A minibinder against a RidA family protein

The surface that this binder covers is a stretch of β-sheet with its bordering loops and the edge of a helix, on a RidA family protein from an Acidobacteriota bacterium. It presents nonpolar side chains alongside charged groups and exposed backbone. The binder, 71 residues long, lays its second and third helices against it. All structures and binding effects described here are inferred by computation, and none has been measured.

Target sequence: MGCRIGPFVMTSGIFGMDPETRKAPDDIEGQCRLMFANIRRVMEAAGGSTDDIIKMVVWTKDKSFKDAMNNEWAAMFPDPHSRPARHTMLYSAFSGNYLIQCEIFAVLSSDR

Starting binder sequence: SKPFDFDEARRYIKKGRELAKKVPSKEIKAIFEAIISELAEMVAQKKIDEPFAYKAARALARLVKNPKLLQ

The two are predicted to dock like this:
């Protein structure tokens, strides 16, 4: 989940889990869609927006998952000059059927 | 679409370091100083082909302009 300290938001792992069912779909496209929706939920609960994100670390189970992740990334951050820094790593030790997770770091602003 | 302004970033880094001295929370101060230090390293090495330098510089400028966010 997330932690807010002053204007700073830092999260643990954010997964492609449906918050109503508490389950992840089996496909990477579904998990990416839900993971990015969950990013937005975390930022809004902290009183900010996804524009406040300055860094995202992403773990994927397979390099081929980058296309599905990039589709959601481009949708959330359409201006290539305003995108967060992104660091992507391979990770094979996910629990259950998870294929992807991220962690974010954001700086909140009242000017939004 | 504007190119990265190294001189402006250096000015906000300097202002940010002065502001950090006045931050009451040791925890908030440490996080703020870490952001400033990472940006300063990138600026010094001119490694700003990544969006992080741009986003961090804008975040720093907003905090310098609205320091109550650090209280």
């Amino acid at each position: 989940m997330g932690c807010r300290i002053g204007p700073f938001v830092m999260t643990s792992g954010i997964f492609g889990m449906d918050p109503e069912t508490r389950k992840a779909p089996d496909d990477i496209e579904g998990q990416c869609r839900l993971m990015f929706a969950n990013i937005r939920r975390v930022m809004e609960a902290a009183g900010g927006s996804t524009d406040d994100i300055i860094k995202m670390v992403v773990w994927t189970k397979d390099k081929s998952f980058k296309d599905a992740m990039n589709n959601e990334w481009a949708a959330m951050f359409p201006d290539p000059h305003s995108r967060p820094a992104r660091h992507t790593m391979l990770y094979s030790a996910f629990s259950g059927n998870y294929l992807i997770q991220c962690e974010i770091f954001a700086v909140l602003s009242s000017d939004r | 679409s504007k190119p990265f302004d190294f001189d402006e970033a250096r000015r906000y880094i300097k202002k940010g370091r002065e502001l950090a001295k006045k931050v009451p929370s040791k925890e908030i101060k440490a996080i703020f100083e870490a952001i400033i230090s990472e940006l300063a390293e990138m600026v010094a090495q001119k490694k700003i082909d990544e969006p992080f330098a741009y986003k961090a510089a804008r975040a720093l400028a907003r905090l310098v302009k609205n320091p109550k966010l650090l209280q």

Each mutant is made from the best design so far, called the incumbent, and compared with it. Mutations are always in the binder.

The first mutant combines I31P and A56H. Binder I31, in helix 2, rests on target I5, F8 and F105, while A56, in helix 3, has no steady partner on the target. Predicted affinity rises sharply, and both mutations are carried forward. P31 lies against target F8, M10 and F105, and H56 reaches target I54. Binder I35 also gains I54 and binder E38 forms a salt bridge with target K55, although binder I28 and L70 lose some packing. Proline usually strains a helix, but its compact ring may suit this patch, and histidine may fill space that alanine leaves empty. Their contributions cannot be separated here.

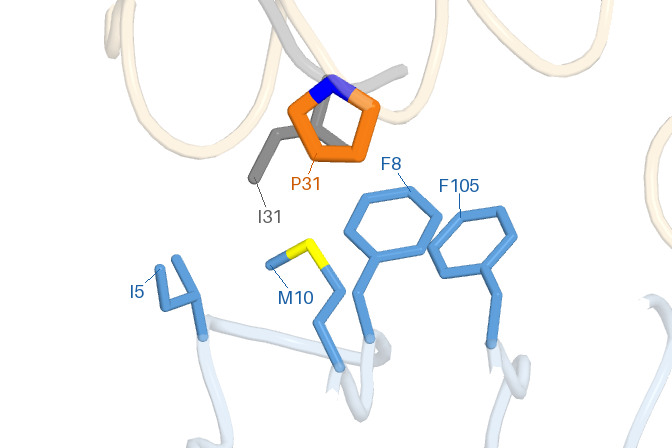
I31P beside target I5, F8, M10 and F105, with the old side chain in gray, the new one in orange and target residues in blue. Throughout, dashed lines are the polar contacts of just the one model drawn; the description keeps to bonds found in a majority of the models.

L63Y changes a helix 3 leucine that nestles among target P7, F8 and V107. Predicted binding is greatly reduced. The mutant cannot be placed reliably on the target, so its contacts are unknown. A plausible reading is that this nonpolar recess has no room for a long, rigid ring tipped with a hydroxyl.

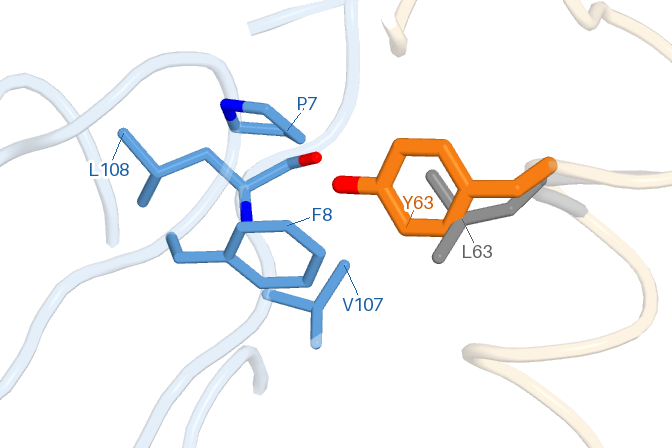
L63Y, overlaid on the earlier design's pose, with target P7, F8, V107 and L108.

K46P replaces a loop lysine that makes no lasting contact with the target. The mutant is expected to be a weaker binder. The proline finds no partner either, and a new salt bridge between binder K55 and target D51 does not explain the decline. Proline may restrict the loop in a way that disturbs the neighboring helices.

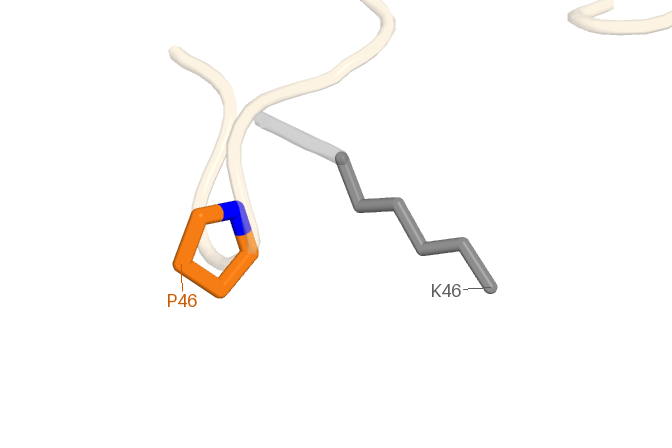
K46P, with the earlier binder overlaid on the new pose and no target residue near enough to draw.

In P31L, leucine takes the place of the proline that sits on target F8, M10 and F105. Predicted affinity falls. Leucine keeps F8 and M10 and reaches target I5, but gives up F105, while binder K55 loses its hydrogen bond to the backbone of target S82. The longer side chain may seat helix 2 less well against the sheet.

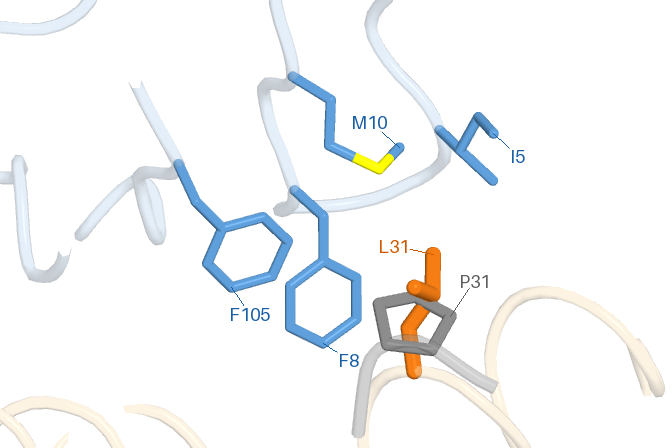
P31L among target I5, F8, M10 and F105.

The next mutant pairs I35Y with F52T. Binder I35 contacts target F8, I54 and F105 from helix 2, and binder F52 covers target P84 and A85 from helix 3. Predicted affinity falls steeply. Y35 keeps the same partners, T52 retains only A85, and binder P31 loses target F105. Tyrosine may crowd the nonpolar patch, and the β-branched threonine may suit its helix poorly, but either mutation could be responsible.

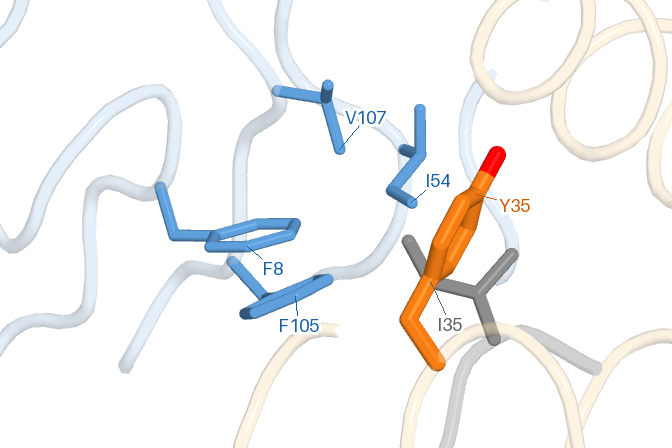
I35Y with target F8, I54, F105 and V107.

P31F puts an aromatic ring where proline meets target F8, M10 and F105. Predicted binding is reduced. Phenylalanine touches the same residues, while binder K55 trades its hydrogen bond to target S82 for a salt bridge with target D51. An aromatic neighborhood does not necessarily call for another aromatic ring, and the added bulk may shift the binder.

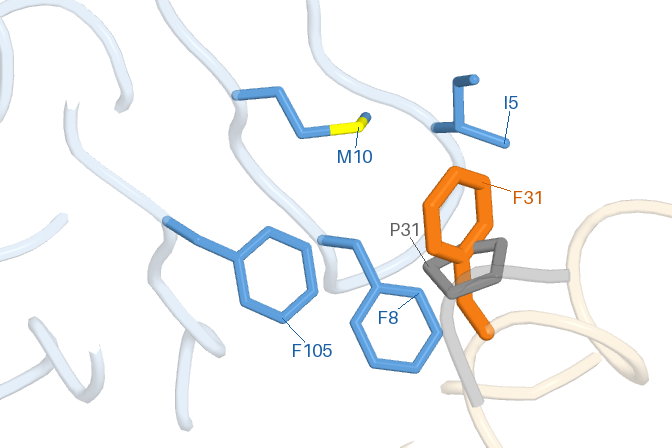
P31F against target I5, F8, M10 and F105.

K55S shortens the binder's helix 3 lysine, which hydrogen-bonds to the backbone of target D51, I53 and S82 and lies along target I54, S82 and R83. This mutant is expected to be a much weaker binder. Serine reaches only target I54, through packing and a backbone hydrogen bond, and the salt bridge from binder E38 to the target's own K55 disappears. A new bridge from binder R62 to target D52 does not compensate. Lysine probably suits the site because it can deliver a charged amino group to several backbone carbonyls at once.

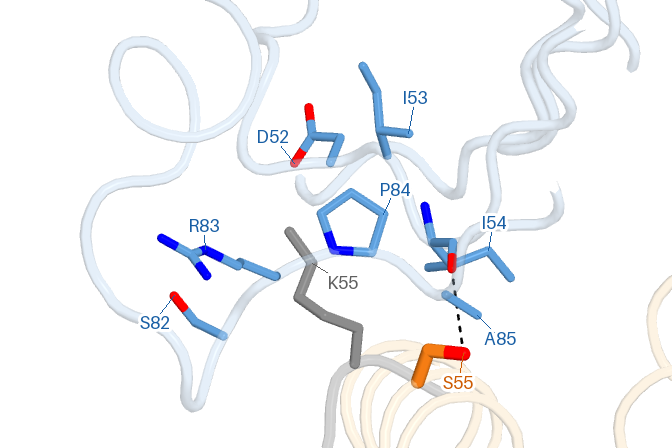
Binder K55S with target D52, I53, I54 and the stretch from S82 to A85.

I28W and L70G come together. Binder I28, in helix 2, only grazes target I5, G6 and F8, and L70, in the binder's tail, leans on target F8. Predicted affinity falls. Tryptophan spreads over target G6, P7 and F8, but glycine has no steady contact, and binder F32 and I35 both lose F8. The large ring may displace its neighbors, or the missing leucine may loosen the cluster around F8.

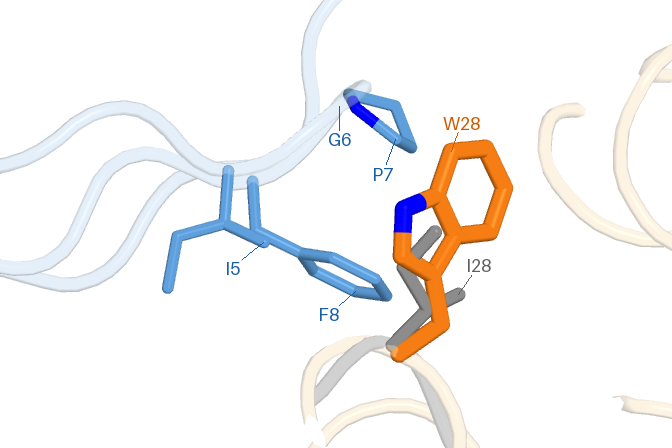
I28W next to target I5, G6, P7 and F8.

Another double mutant joins E27N to L63Y. Binder E27, in helix 2, brushes target I5, whereas L63 fits against target P7, F8 and V107. Predicted binding is greatly reduced, and no dependable bound arrangement emerges. L63Y behaves this way alone, so it is enough to account for the result, and the effect of E27N remains unknown.

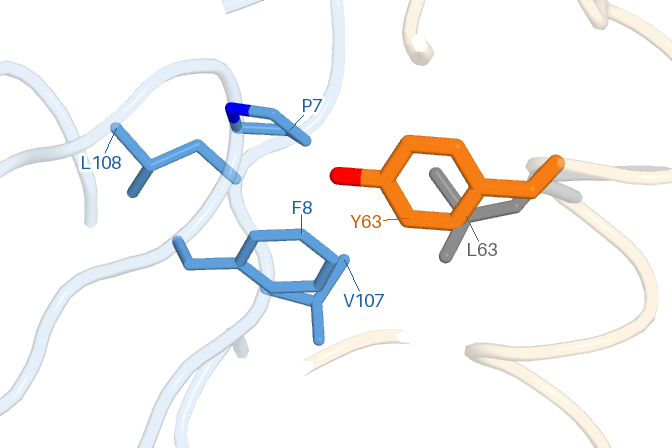
L63Y in the double mutant, overlaid on the earlier design's pose, with target P7, F8, V107 and L108.

P31W exchanges the proline on target F8, M10 and F105 for the largest side chain. The result is expected to be a weaker binder. Tryptophan keeps all of those partners and adds target I5, so it is not short of contacts. As with leucine and phenylalanine, the likely explanation is that proline's small size, or its effect on the backbone, gives a better fit.

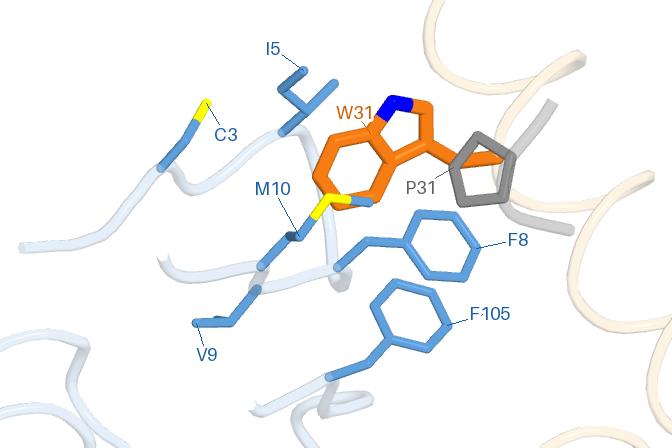
P31W with target C3, I5, F8, V9, M10 and F105.

I28Q introduces a polar amide where isoleucine lightly touches target I5, G6 and F8. Predicted affinity falls. Glutamine settles against F8, and binder K55 and R58 form salt bridges with target D51, while the hydrogen bond to target S82 is lost. Partly burying an amide against a phenyl ring may cost more in lost hydration than the contact returns.

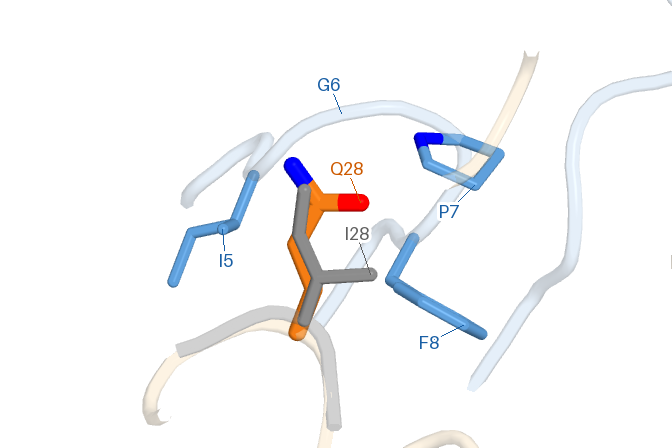
I28Q beside target I5, G6, P7 and F8.

R62H alters a helix 3 arginine that lies against target S109. Predicted binding is essentially unchanged, and the incumbent keeps arginine. Histidine preserves the contact and adds a hydrogen bond to the backbone of S109, while binder K55 again exchanges its bond to target S82 for a bridge to target D51. Gains and losses among the polar contacts may roughly cancel.

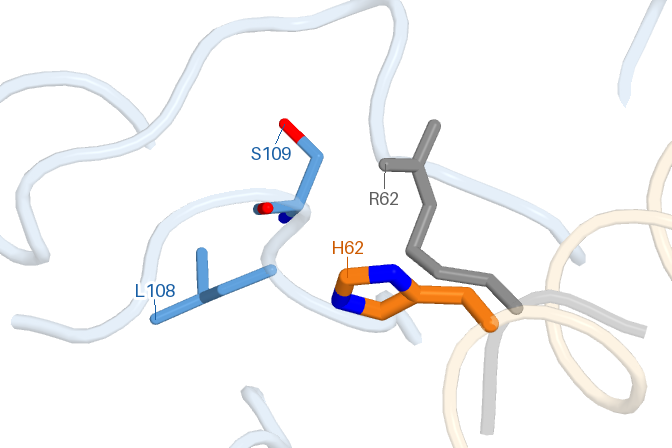
R62H with target L108 and S109.

P31V and L63V place valine at two nonpolar sites, where the proline meets target F8, M10 and F105 and the leucine meets target P7, F8 and V107. Predicted affinity falls sharply. The modelled complex is too uncertain for contacts to be read. Valine lacks both proline's backbone constraint and leucine's reach, and either loss could matter.

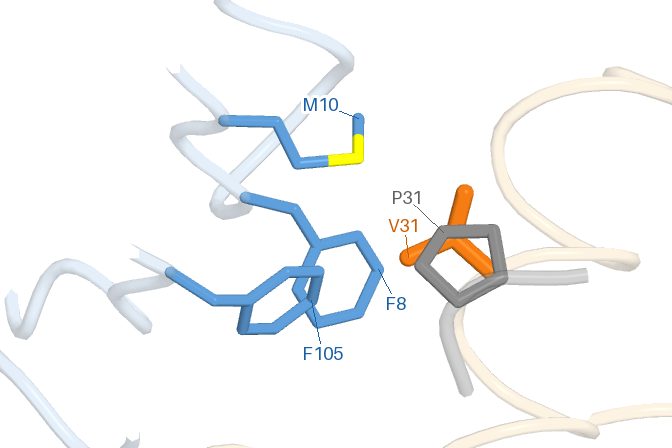
P31V with target F8, M10 and F105.

E38L removes the charge of the helix 2 glutamate that pairs with target K55. Predicted binding is strongly reduced. Leucine makes no stable contact with the target, and new packing of binder S1 on target H81 and binder I28 on target G6 does not offset the change. The lost salt bridge is the likely cause, since a hydrocarbon side chain cannot balance the lysine's charge.

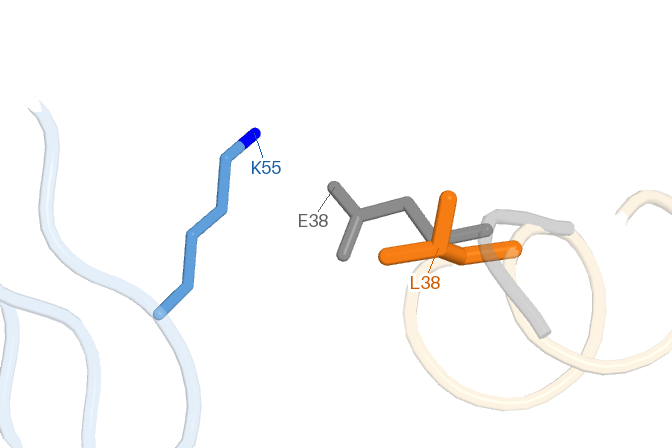
Binder E38L and target K55.

P51V is combined with L63V, both in helix 3. Binder P51 has only glancing contact with target P80, while L63 sits among target P7, F8 and V107. A much weaker binder is expected. V51 rests on target H81, but V63 scarcely reaches V107 and no longer meets P7 or F8. This suggests that valine underfills the recess, although a cost from P51V cannot be excluded.

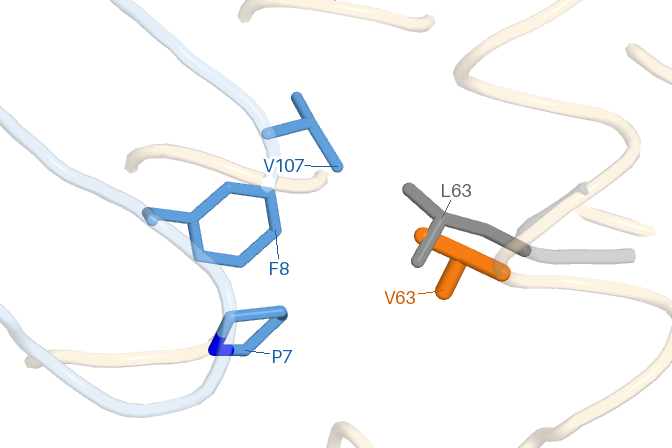
L63V with target P7, F8 and V107.

F52G strips away the helix 3 ring that covers target P84 and A85. Predicted affinity rises, and this mutant becomes the incumbent. Glycine only skims target R83, P84 and A85, and binder K55 loses its hydrogen bond to target S82, so the contacts do not explain the gain. Perhaps the helix sits more comfortably against this stretch with no side chain in between, an advantage that the earlier threonine would not offer.

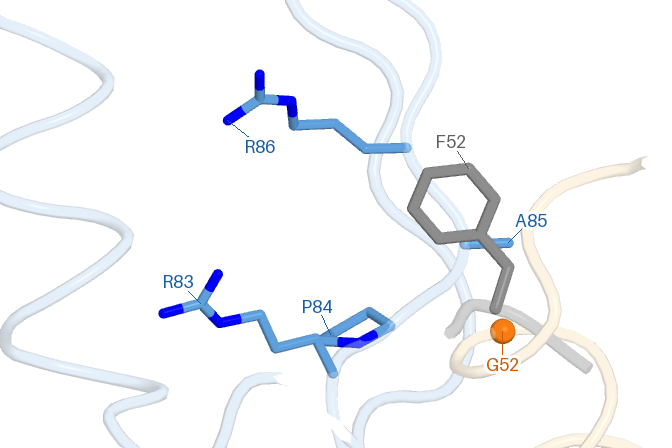
F52G opposite target R83, P84, A85 and R86.

I35L moves the branch point of a helix 2 side chain that touches target F8, I54 and F105. Predicted binding is improved, and the mutation joins the incumbent. Leucine keeps only F105, but binder E38 now also lies against that ring, and binder R62 hydrogen-bonds to the backbone of target S109. Binder E27 lets go of target I5. Leucine favors helices more than isoleucine does, and its shape may let the neighboring residues settle better.

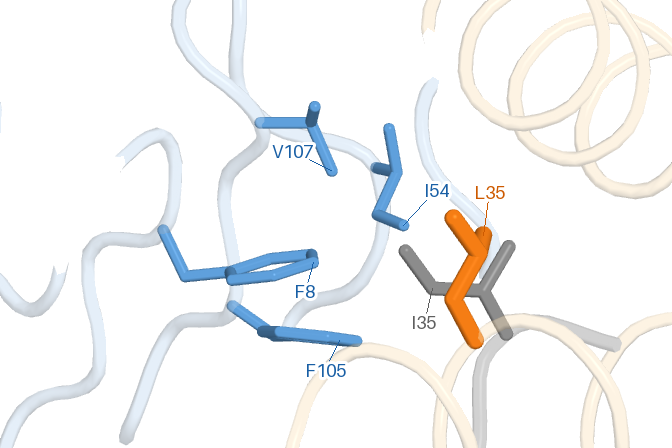
I35L with target F8, I54, F105 and V107.

R58Y replaces a helix 3 arginine that has no consistent target partner in the incumbent. Predicted affinity falls. Tyrosine has none either, and the changes elsewhere are gains: a backbone hydrogen bond from binder G52 to target R83, and packing of binder K55 on target I54. These leave the result unexplained. Arginine approaches target D51 in some other mutants, so its charge may help from a distance.

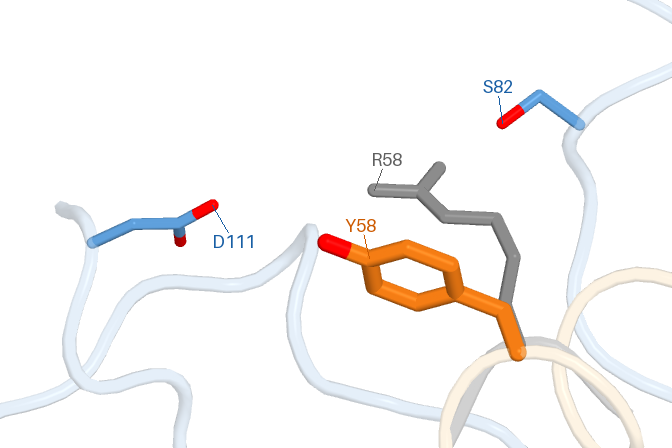
R58Y with target S82 and D111.

F32L substitutes leucine for the helix 2 phenylalanine that abuts target F8. Predicted binding is about the same, so the incumbent retains F32. Leucine still touches F8, binder L69 and L70 gain target D111 and P7 respectively, and binder R62 moves its hydrogen bond from the backbone of target S109 to that of V107. Nonpolar contact seems sufficient here, with or without a ring.

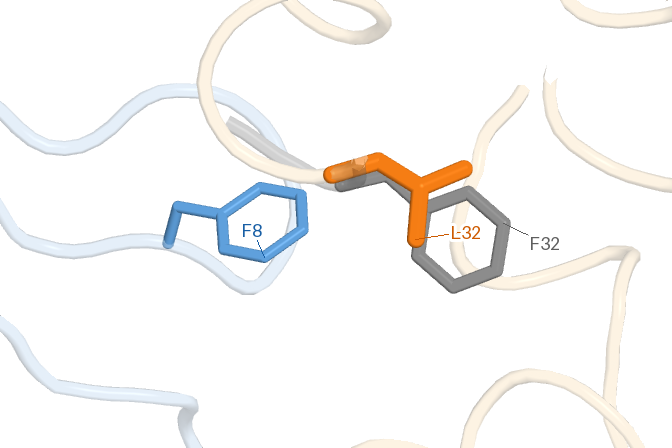
F32L beside target F8.

The best design of the series carries I31P, I35L, F52G and A56H. Its predicted affinity is far above that of the starting binder, and its interface is modelled with confidence.

Final binder sequence: SKPFDFDEARRYIKKGRELAKKVPSKEIKAPFEALISELAEMVAQKKIDEPGAYKHARALARLVKNPKLLQ

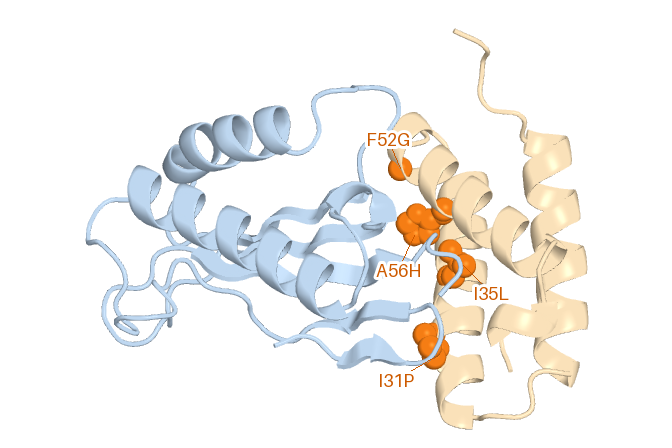
The whole final complex, with the target in pale blue, the binder in pale orange and the side chains that differ from the start as orange spheres.

The predictions favor a binder that covers target F8, M10, F105 and V107 with nonpolar side chains of closely matched size. On the binder, proline is preferred at position 31 over leucine, phenylalanine and tryptophan, and leucine is preferred over isoleucine at 35. Leucine also suits position 63, where tyrosine and both valine-containing mutants fare badly. Binder I28, F32, A59 and L70 complete the nonpolar face, with leucine tolerated at 32 and glutamine disfavored at 28. Glycine is favored over phenylalanine at 52, and H56 covers target I54, though its benefit is seen only together with P31.

The predictions also favor two charged anchors on the binder: a lysine at 55 that reaches the backbone of target D51 and I53, and a glutamate at 38 that pairs with target K55. Binder position 62 accepts arginine or histidine, while proline at 46 and tyrosine at 58 are disfavored even without direct contact. The main things to avoid are removing either anchor and adding bulk to the nonpolar face, where a longer list of contacts is no guarantee of higher predicted affinity.